# Nanobody mutants against heat shock protein 15

The target is heat shock protein 15 from Alphaproteobacteria.

Target sequence: MQDSASQSSRPDNQHVDGQRLDKWIWCARLVKTRTLATSLVEAGKIRINGERVRKASRRVRPGDVLTGAHGGRLWVVRVIDSAERRVPPSAVAGLYENLTPGSITERIRS

Starting nanobody, numbered sequentially along the chain: QVQLVESGGGLVQVGGSLRLSCVVSGSISLIISMGWYRQAPGKRREMVADIFSNGKIYYAGSVKGRFTISRDNAKKTSYLQMNNVKPEDTGVYYCRLLTLDDYWGQGTQVTVSS

Here is the predicted structure of the unmutated complex.
Amino acid sequence: MQDSASQSSRPDNQHVDGQRLDKWIWCARLVKTRTLATSLVEAGKIRINGERVRKASRRVRPGDVLTGAHGGRLWVVRVIDSAERRVPPSAVAGLYENLTPGSITERIRS
Amino acid sequence: QVQLVESGGGLVQVGGSLRLSCVVSGSISLIISMGWYRQAPGKRREMVADIFSNGKIYYAGSVKGRFTISRDNAKKTSYLQMNNVKPEDTGVYYCRLLTLDDYWGQGTQVTVSS
């Protein structure tokens, strides 16, 4: 029985091992290009479960909460699944649950 | 200046209950989540509970069903209700406020005694 989970050609490998952060955010349409995705990760603009990440190859897995803050935009998502290719806009709901604040009514002010 | 002050920690008997509070002061333009983390000696800090602005709540598996996170926006306070506590719940509990930046309280000690 093969227990090697990484570098395998088996179909279920990408769900167990996770997908590269830069590829994932590009596939999920959170950024426009793969090159921009890599740049944003390396610039520390992406967090996984609250931790700032600079390694573009960092693996993301179902259940992870990602935060991106760049270009005046904020997004917060919880990973559901990954894709081999950039998905059309109608398919993003299969890849993440949107946790982005939709309203600013939850602000704390002094 | 944003400040987070935890309270409610202390000594509690196994099986008992304790309620932690975290009061936030200062000016915040946007909240992503409020959470509670804990750290036992020699271990890394771990998430206990996290509540997001859209109302979604997540718990560590070890506390699910026993602990409850809530918040009171009018009082700028988050709460962690700890029920049926166990020795492994002993540690320093930190509240966390996630905005575009990351804010942490100084921590409050919880000690579970038999």
């Amino acid at each position: 029985m093969q227990d090697s989970a990484s570098q395998s050609s088996r179909p279920d490998n990408q769900h167990v091992d996770g997908q590269r952060l830069d590829k994932w955010i590009w596939c999920a349409r959170l950024v426009k290009t793969r090159t921009l995705a890599t740049s944003l990760v390396e610039a520390g603009k992406i967090r996984i479960n609250g931790e700032r990440v600079r390694k573009a190859s960092r693996r993301v897995r179902p259940g992870d909460v990602l935060t991106g803050a760049h270009g005046g935009r904020l997004w917060v998502v919880r990973v559901i699944d990954s894709a081999e290719r950039r998905v059309p806009p109608s398919a993003v709901a299969g890849l993440y649950e949107n946790l982005t604040p939709g309203s600013i009514t939850e602000r704390i002010r002094s | 200046q944003v400040q987070l002050v935890e309270s409610g920690g202390g000594l509690v008997q196994v099986g008992g209950s304790l309620r932690l509070s975290c009061v936030v002061s200062g000016s915040i333009s946007l909240i992503i989540s409020m959470g509670w983390y804990r750290q036992a000696p020699g271990k890394r800090r771990e998430m206990v509970a996290d509540i997001f602005s859209n109302g979604k709540i997540y718990y560590a598996g070890s506390v699910k069903g026993r602990f409850t996170i809530s918040r009171d926006n009018a009082k700028k306070t988050s709460y962690l209700q700890m029920n049926n506590v166990k020795p492994e719940d002993t540690g320093v509990y930190y509240c966390r406020l996630l905005t575009l930046d990351d804010y942490w309280g100084q921590g409050t000690q919880v000690t579970v005694s038999s």

All structures and effects here come from comparing computed interfaces, not from measurement.

## 1. S53T + L97K

Nanobody S53 in CDR2 rests on target P101, while L97 in CDR3 has no steady contact. With S53T + L97K in place, predicted binding is weaker than for the parent, the starting design. The mutant cannot be placed reliably, so the responsible change is unclear. Both are dropped.

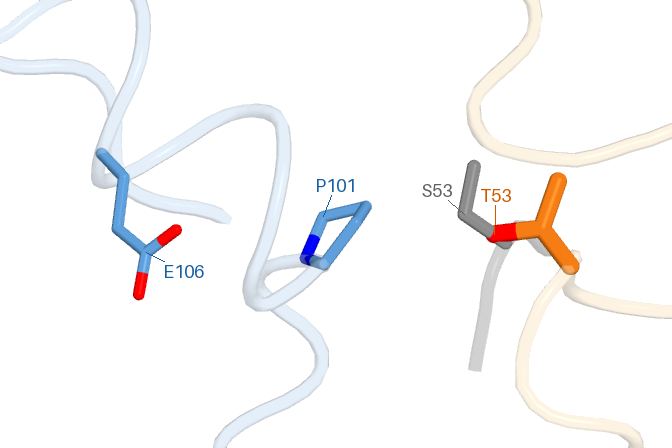
S53T near target P101 and E106, with the old side chain gray, the new one orange and target residues blue. These views use one predicted model apiece and draw its polar contacts as dashes; the discussion ignores those that don't recur across predictions.

## 2. I28F + L30D

In CDR1, I28 packs on target I108 and hydrogen-bonds to it backbone to backbone. L30 lies against target L74, P101 and I104. For I28F + L30D, the model expects binding to fall. No dependable pose emerges, perhaps because aspartate puts a charge on a hydrophobic patch. The parent stays.

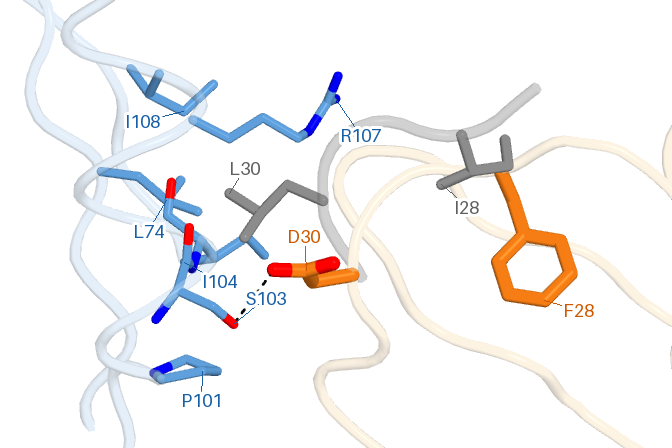
I28F + L30D near target L74, P101, I104 and I108.

## 3. N54S + K56H

In CDR2, N54 and K56 both touch target L99, and K56 forms a salt bridge with target E97. N54S + K56H is predicted to be favorable for binding. Both new residues still touch L99, and the salt bridge is gone, suggesting that a compact fit around the leucine matters more than the charge pair. This mutant becomes the parent.

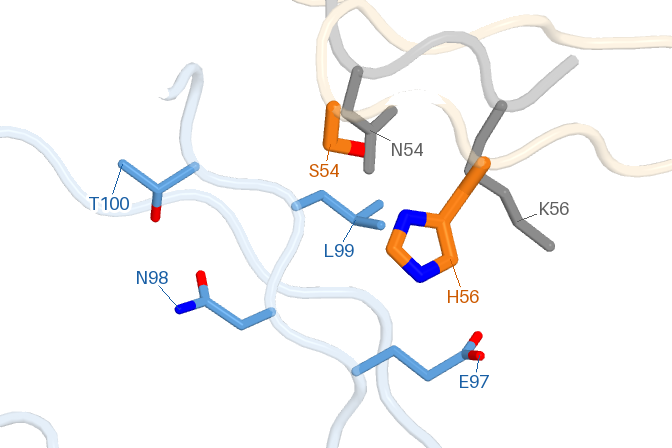
N54S + K56H near target E97, N98 and L99.

## 4. S54G + R96Q

S54 sits against target L99, and R96 in CDR3 hydrogen-bonds to the backbone of target N49. With the parent as the baseline, S54G + R96Q sharply lowers predicted affinity. The pose becomes uncertain. Glycine has no side chain to offer L99, and glutamine may be too short to reach N49. Neither is kept.

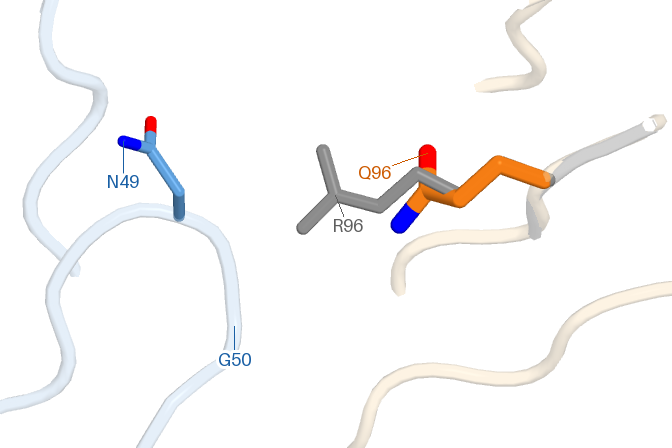
R96Q laid onto the parent's pose, near target N49 and G50.

## 5. I28A + S54N

In this parent I28 has no steady contact, while S54 touches target L99. The prediction flags I28A + S54N as a possible large affinity loss, and the mutant is dropped. The model cannot settle on a pose. Asparagine may fit less well than serine, or alanine may leave CDR1 poorly supported.

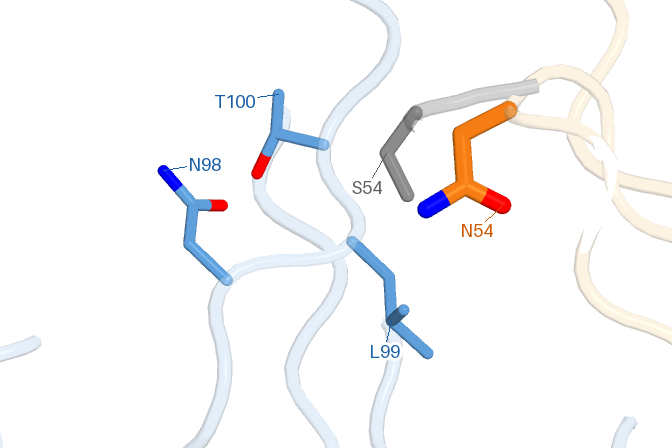
S54N near target N98, L99 and T100.

## 6. I32L + R96Q

I32 in CDR1 packs on V76 in a target strand, and R96 bonds to the target N49 backbone. With I32L + R96Q in place, modelled binding is much weaker, so the parent stands. No reliable complex forms. R96Q has now appeared in two large losses, which casts suspicion on it without clearing the differently branched leucine.

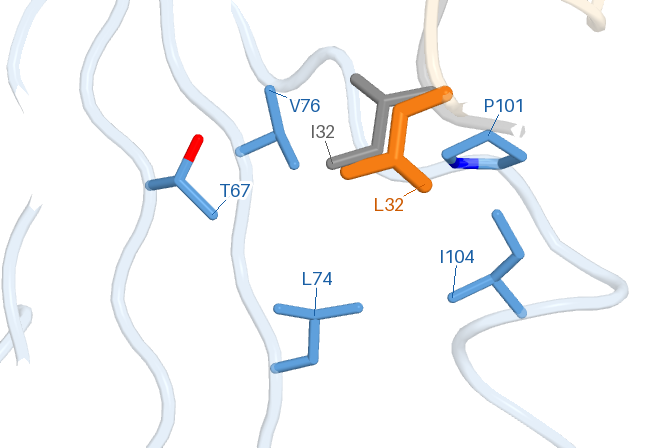
I32L near target T67, L74 and V76.

## 7. L30M + I32D

L30 touches target P101, and I32 touches target V76. For L30M + I32D, the model expects binding to fall steeply. The binding mode is unresolved. Aspartate seems the harsher change, since pressing a charge against valine would strip away its water without supplying a partner. Both are discarded.

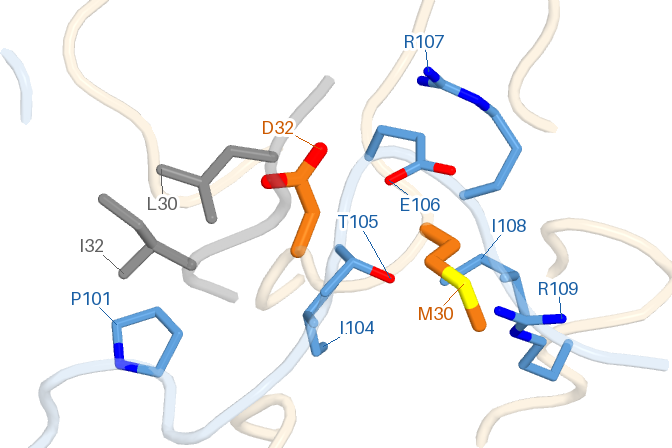
L30M + I32D laid onto the parent's pose, near target P101, I104 and I108.

## 8. M34L + D102S

M34 in CDR1 makes no steady contact, and D102 in CDR3 only grazes target N49 and G50. M34L + D102S is computed to be favorable for binding and is carried forward.

L34 stays off the target, but S102 hydrogen-bonds to the target G50 backbone. Nanobody V24 and I28 now pack on target I108, and L100 on target A69, while L30 leaves target P101. A small neutral residue may let CDR3 settle closer, although L34 could contribute indirectly.

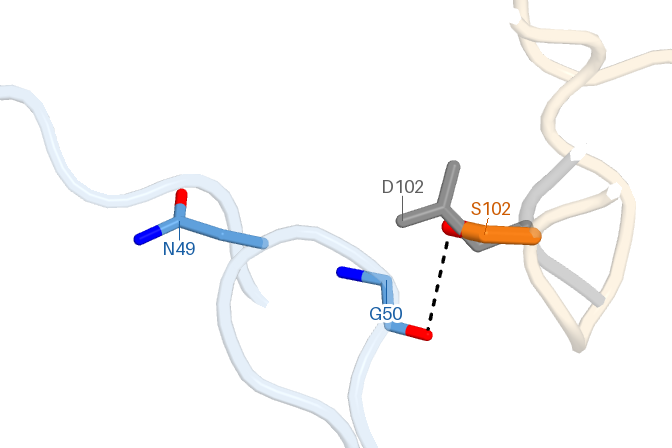
D102S near target N49 and G50.

## 9. S54N + S102G

S54 rests on target L99, and S102 bonds to the target G50 backbone. Against the parent, S54N + S102G greatly lowers predicted affinity and is rejected.

N54 only brushes target N98 and L99, while G102 bonds to G50 through its own backbone. Nanobody L30 loses target L74, and L100 loses target A69. This second loss involving S54N suggests that serine suits the site better, though glycine may also loosen CDR3.

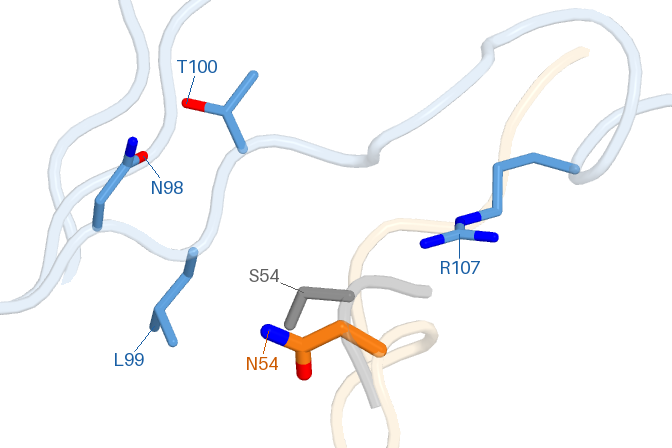
S54N near target N98, L99, T100 and R107.

## 10. I32V + L98F

I32 packs on target V76, and L98 in CDR3 barely reaches target G50. The model flags I32V + L98F as a possible affinity loss, and the parent remains.

V32 keeps V76, and F98 packs on target G50 and T67. Nanobody L30 regains target P101, while L100 moves from target A69 to L74. The ring may displace CDR3, or valine may fill its site less well. Added contacts need not mean a better fit.

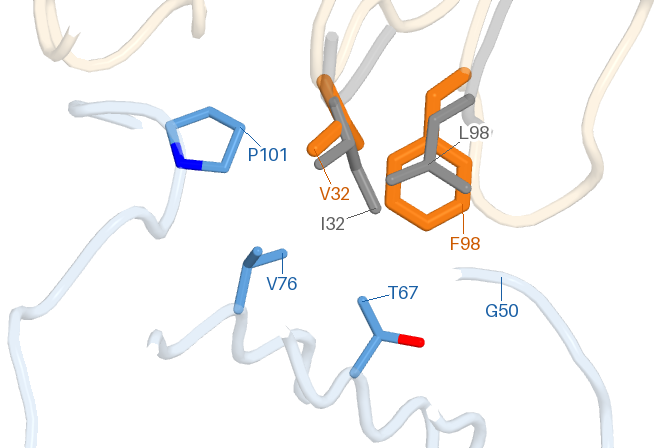
I32V + L98F near target G50, T67, V76 and P101.

## 11. F52S + Y58H

In CDR2, F52 covers target V65 and L99. Y58 packs on target R78 and L99 and hydrogen-bonds to target E97. With F52S + Y58H in place, predicted binding is far weaker than for the parent, which stays. The model finds no convincing pose, probably because smaller, more polar side chains leave L99 poorly covered.

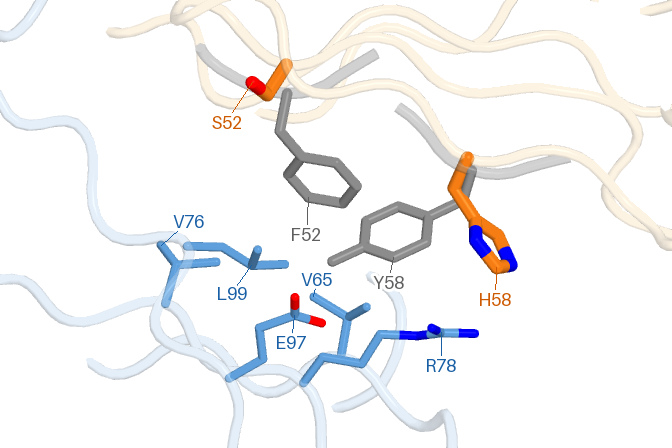
F52S + Y58H laid onto the parent's pose, near target V65, R78, E97 and L99.

## 12. G26F + R96P

G26 in CDR1 skims target R109, and R96 now only skims target N49. For G26F + R96P, the model expects a large drop in binding. The mutant has no trustworthy placement and is set aside. Replacing flexible glycine with a bulky ring, or putting proline at the base of CDR3, could distort the loops.

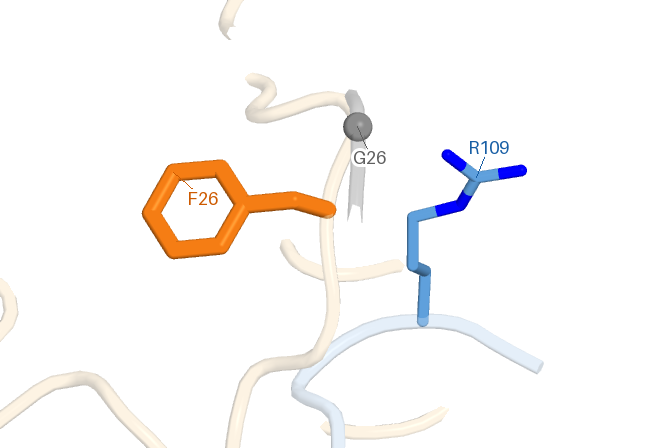
G26F laid onto the parent's pose, near target R109.

## 13. S29D + I31Y

In CDR1, S29 lightly touches target I104, T105 and E106, and I31 packs on target I108. S29D + I31Y is predicted to be neutral for binding, so the parent is retained. D29 has no steady contact, and Y31 only grazes target P101. The packing of I31 on I108 appears dispensable.

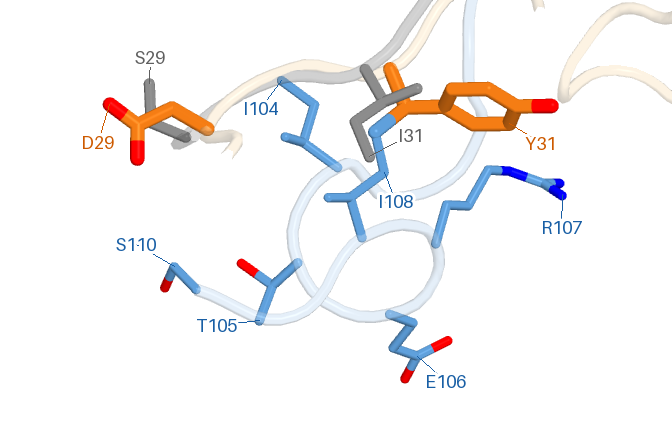
S29D + I31Y near target I104, T105, E106 and I108.

## 14. S54W + L98P

S54 lies against target L99, and L98 brushes target G50. Relative to the parent, S54W + L98P lowers modelled affinity by a wide margin and is dropped. Its position on the target is uncertain. Tryptophan may be too large for the serine's site, and proline may bend CDR3 out of shape.

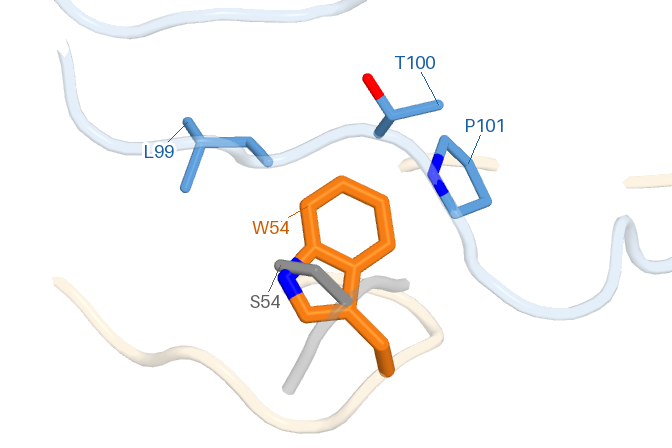
S54W laid onto the parent's pose, near target L99, T100 and P101.

## 15. L30F + Y58G

L30 packs on target L74 and I104. Y58 contacts target R78 and L99 and bonds to target E97. The prediction flags L30F + Y58G as a possible major affinity loss, leaving the parent in place.

F30 keeps only I104, G58 has no steady contact, and nanobody V24 loses target I108. Nanobody D50 gains a salt bridge with target R78, but this apparently cannot replace the lost packing and the tyrosine's hydrogen bond.

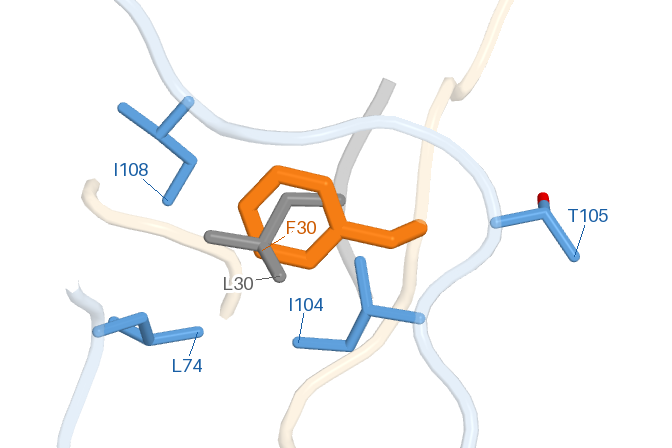
L30F near target L74, I104, T105 and I108.

## 16. I28V + I31V

Both CDR1 isoleucines pack on target I108. With I28V + I31V in place, predicted binding is stronger, and this mutant becomes the parent.

The pose shifts. V28 has no steady contact, V31 grazes target P101, and nanobody V24 also leaves I108. Meanwhile, L100 in CDR3 gains packing on target R47. Trimming CDR1 may let the nanobody seat better against the target's strands.

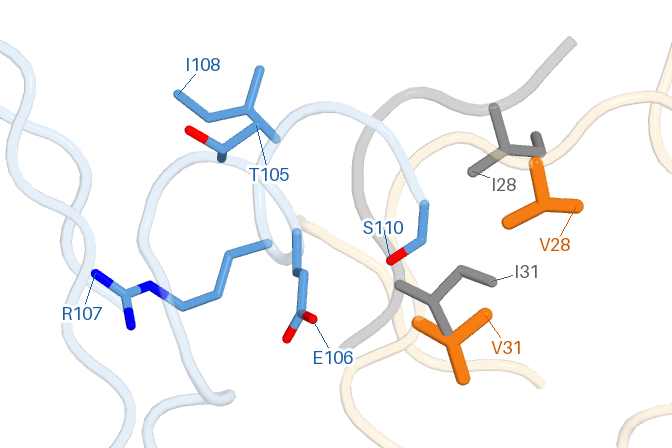
I28V + I31V near target E106, R107 and I108.

## 17. L100F + D101E

In CDR3, L100 packs on target R47 and A69 and hydrogen-bonds to R47 through its backbone. D101 forms a salt bridge with R47. For L100F + D101E, the model expects binding to fall sharply, and neither is kept.

F100 preserves the leucine's contacts and adds target T67. However, E101 only brushes target R47 and G50, and nanobody Y58 stops packing on target E97. Glutamate retains the charge, but its extra length probably spoils the geometry.

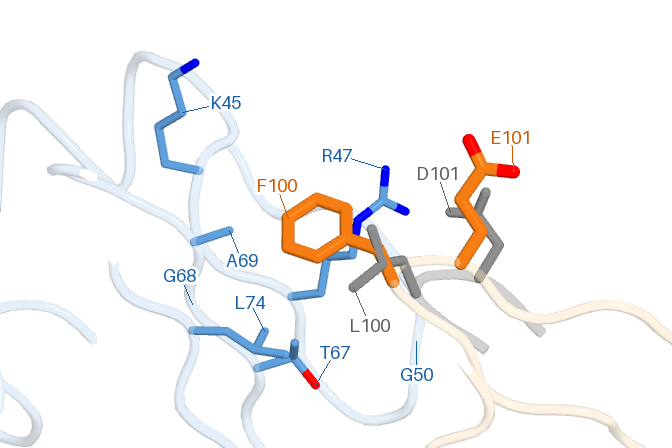
L100F + D101E near target R47, G50, T67 and A69.

## 18. D101N + S102A

D101 pairs with target R47, while S102 now only grazes target N49 and G50. D101N + S102A is computed to be neutral for binding, so the parent stays.

N101 hydrogen-bonds to R47, A102 keeps the light contacts, and nanobody S53 gains a hydrogen bond to target E106. Since asparagine matches aspartate in length, reach may matter more than charge here.

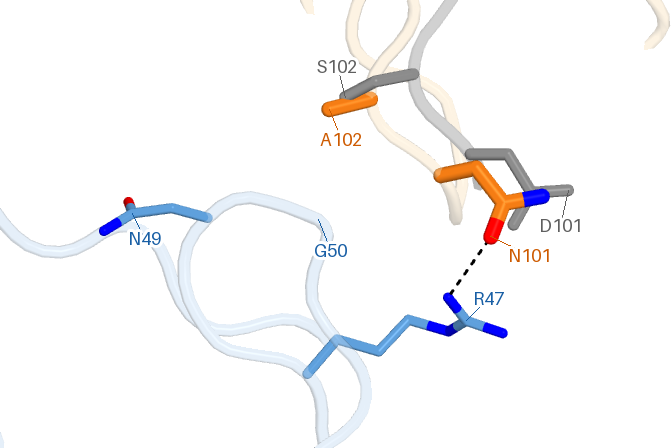
D101N + S102A near target R47, N49 and G50.

## 19. V31T + D101E

V31 barely meets target P101, and nanobody D101 holds the salt bridge to target R47. With the parent as the baseline, V31T + D101E strongly lowers predicted affinity and is discarded. No clear pose remains. This second large loss with glutamate fits a need for a short side chain, though the polar threonine may contribute.

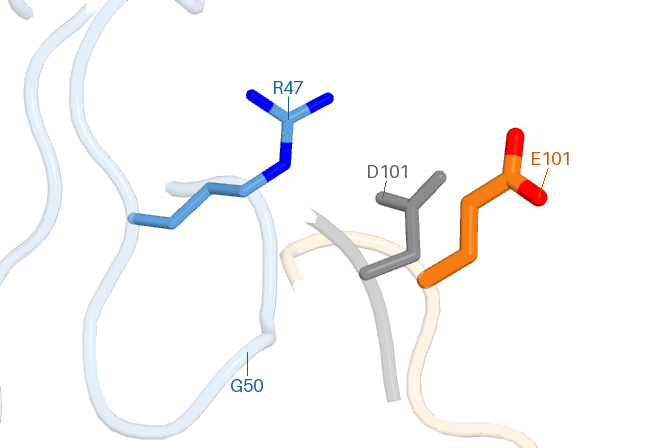
D101E laid onto the parent's pose, near target R47 and G50.

## The best design

Mutant 16 is best overall, carrying I28V + I31V + M34L + N54S + K56H + D102S. It is predicted to bind far better than the start, with moderate confidence in the modelled interface.

Final nanobody: QVQLVESGGGLVQVGGSLRLSCVVSGSVSLVISLGWYRQAPGKRREMVADIFSSGHIYYAGSVKGRFTISRDNAKKTSYLQMNNVKPEDTGVYYCRLLTLDSYWGQGTQVTVSS

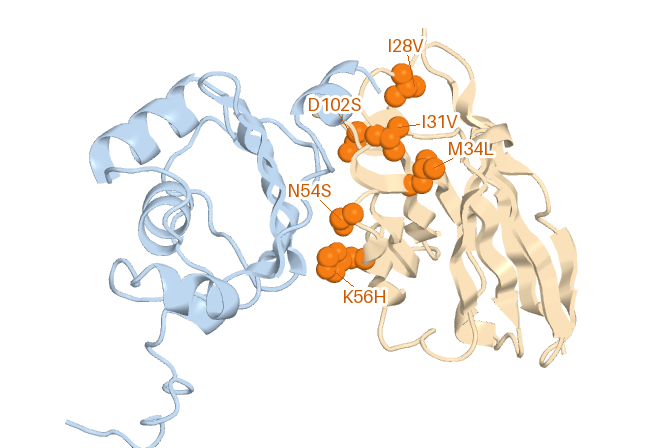
The final complex, with the target pale blue, the nanobody pale orange and side chains that differ from the start as orange spheres.

## What the predictions favor

Because the changes came in pairs, individual preferences are inferences. The predictions favor surrounding target L99 with CDR2: aromatic F52 and Y58, small S54, and H56. F52 also covers target V65, while Y58 packs on target R78 and bonds to target E97.

In CDR1, they favor aliphatic L30 against target L74 and R107, and I32 against target V76. Valines suit nanobody positions 28 and 31, and contact with target I108 appears unnecessary.

In CDR3, they favor L100 against target R47 and A69, with a short partner for R47 at nanobody position 101, either aspartate or asparagine. Serine or alanine suits position 102.

In the nanobody, the predictions argue against aspartate at 30 or 32, shrinking the CDR2 aromatics, replacing S54 or R96, proline in CDR3, and glutamate at 101.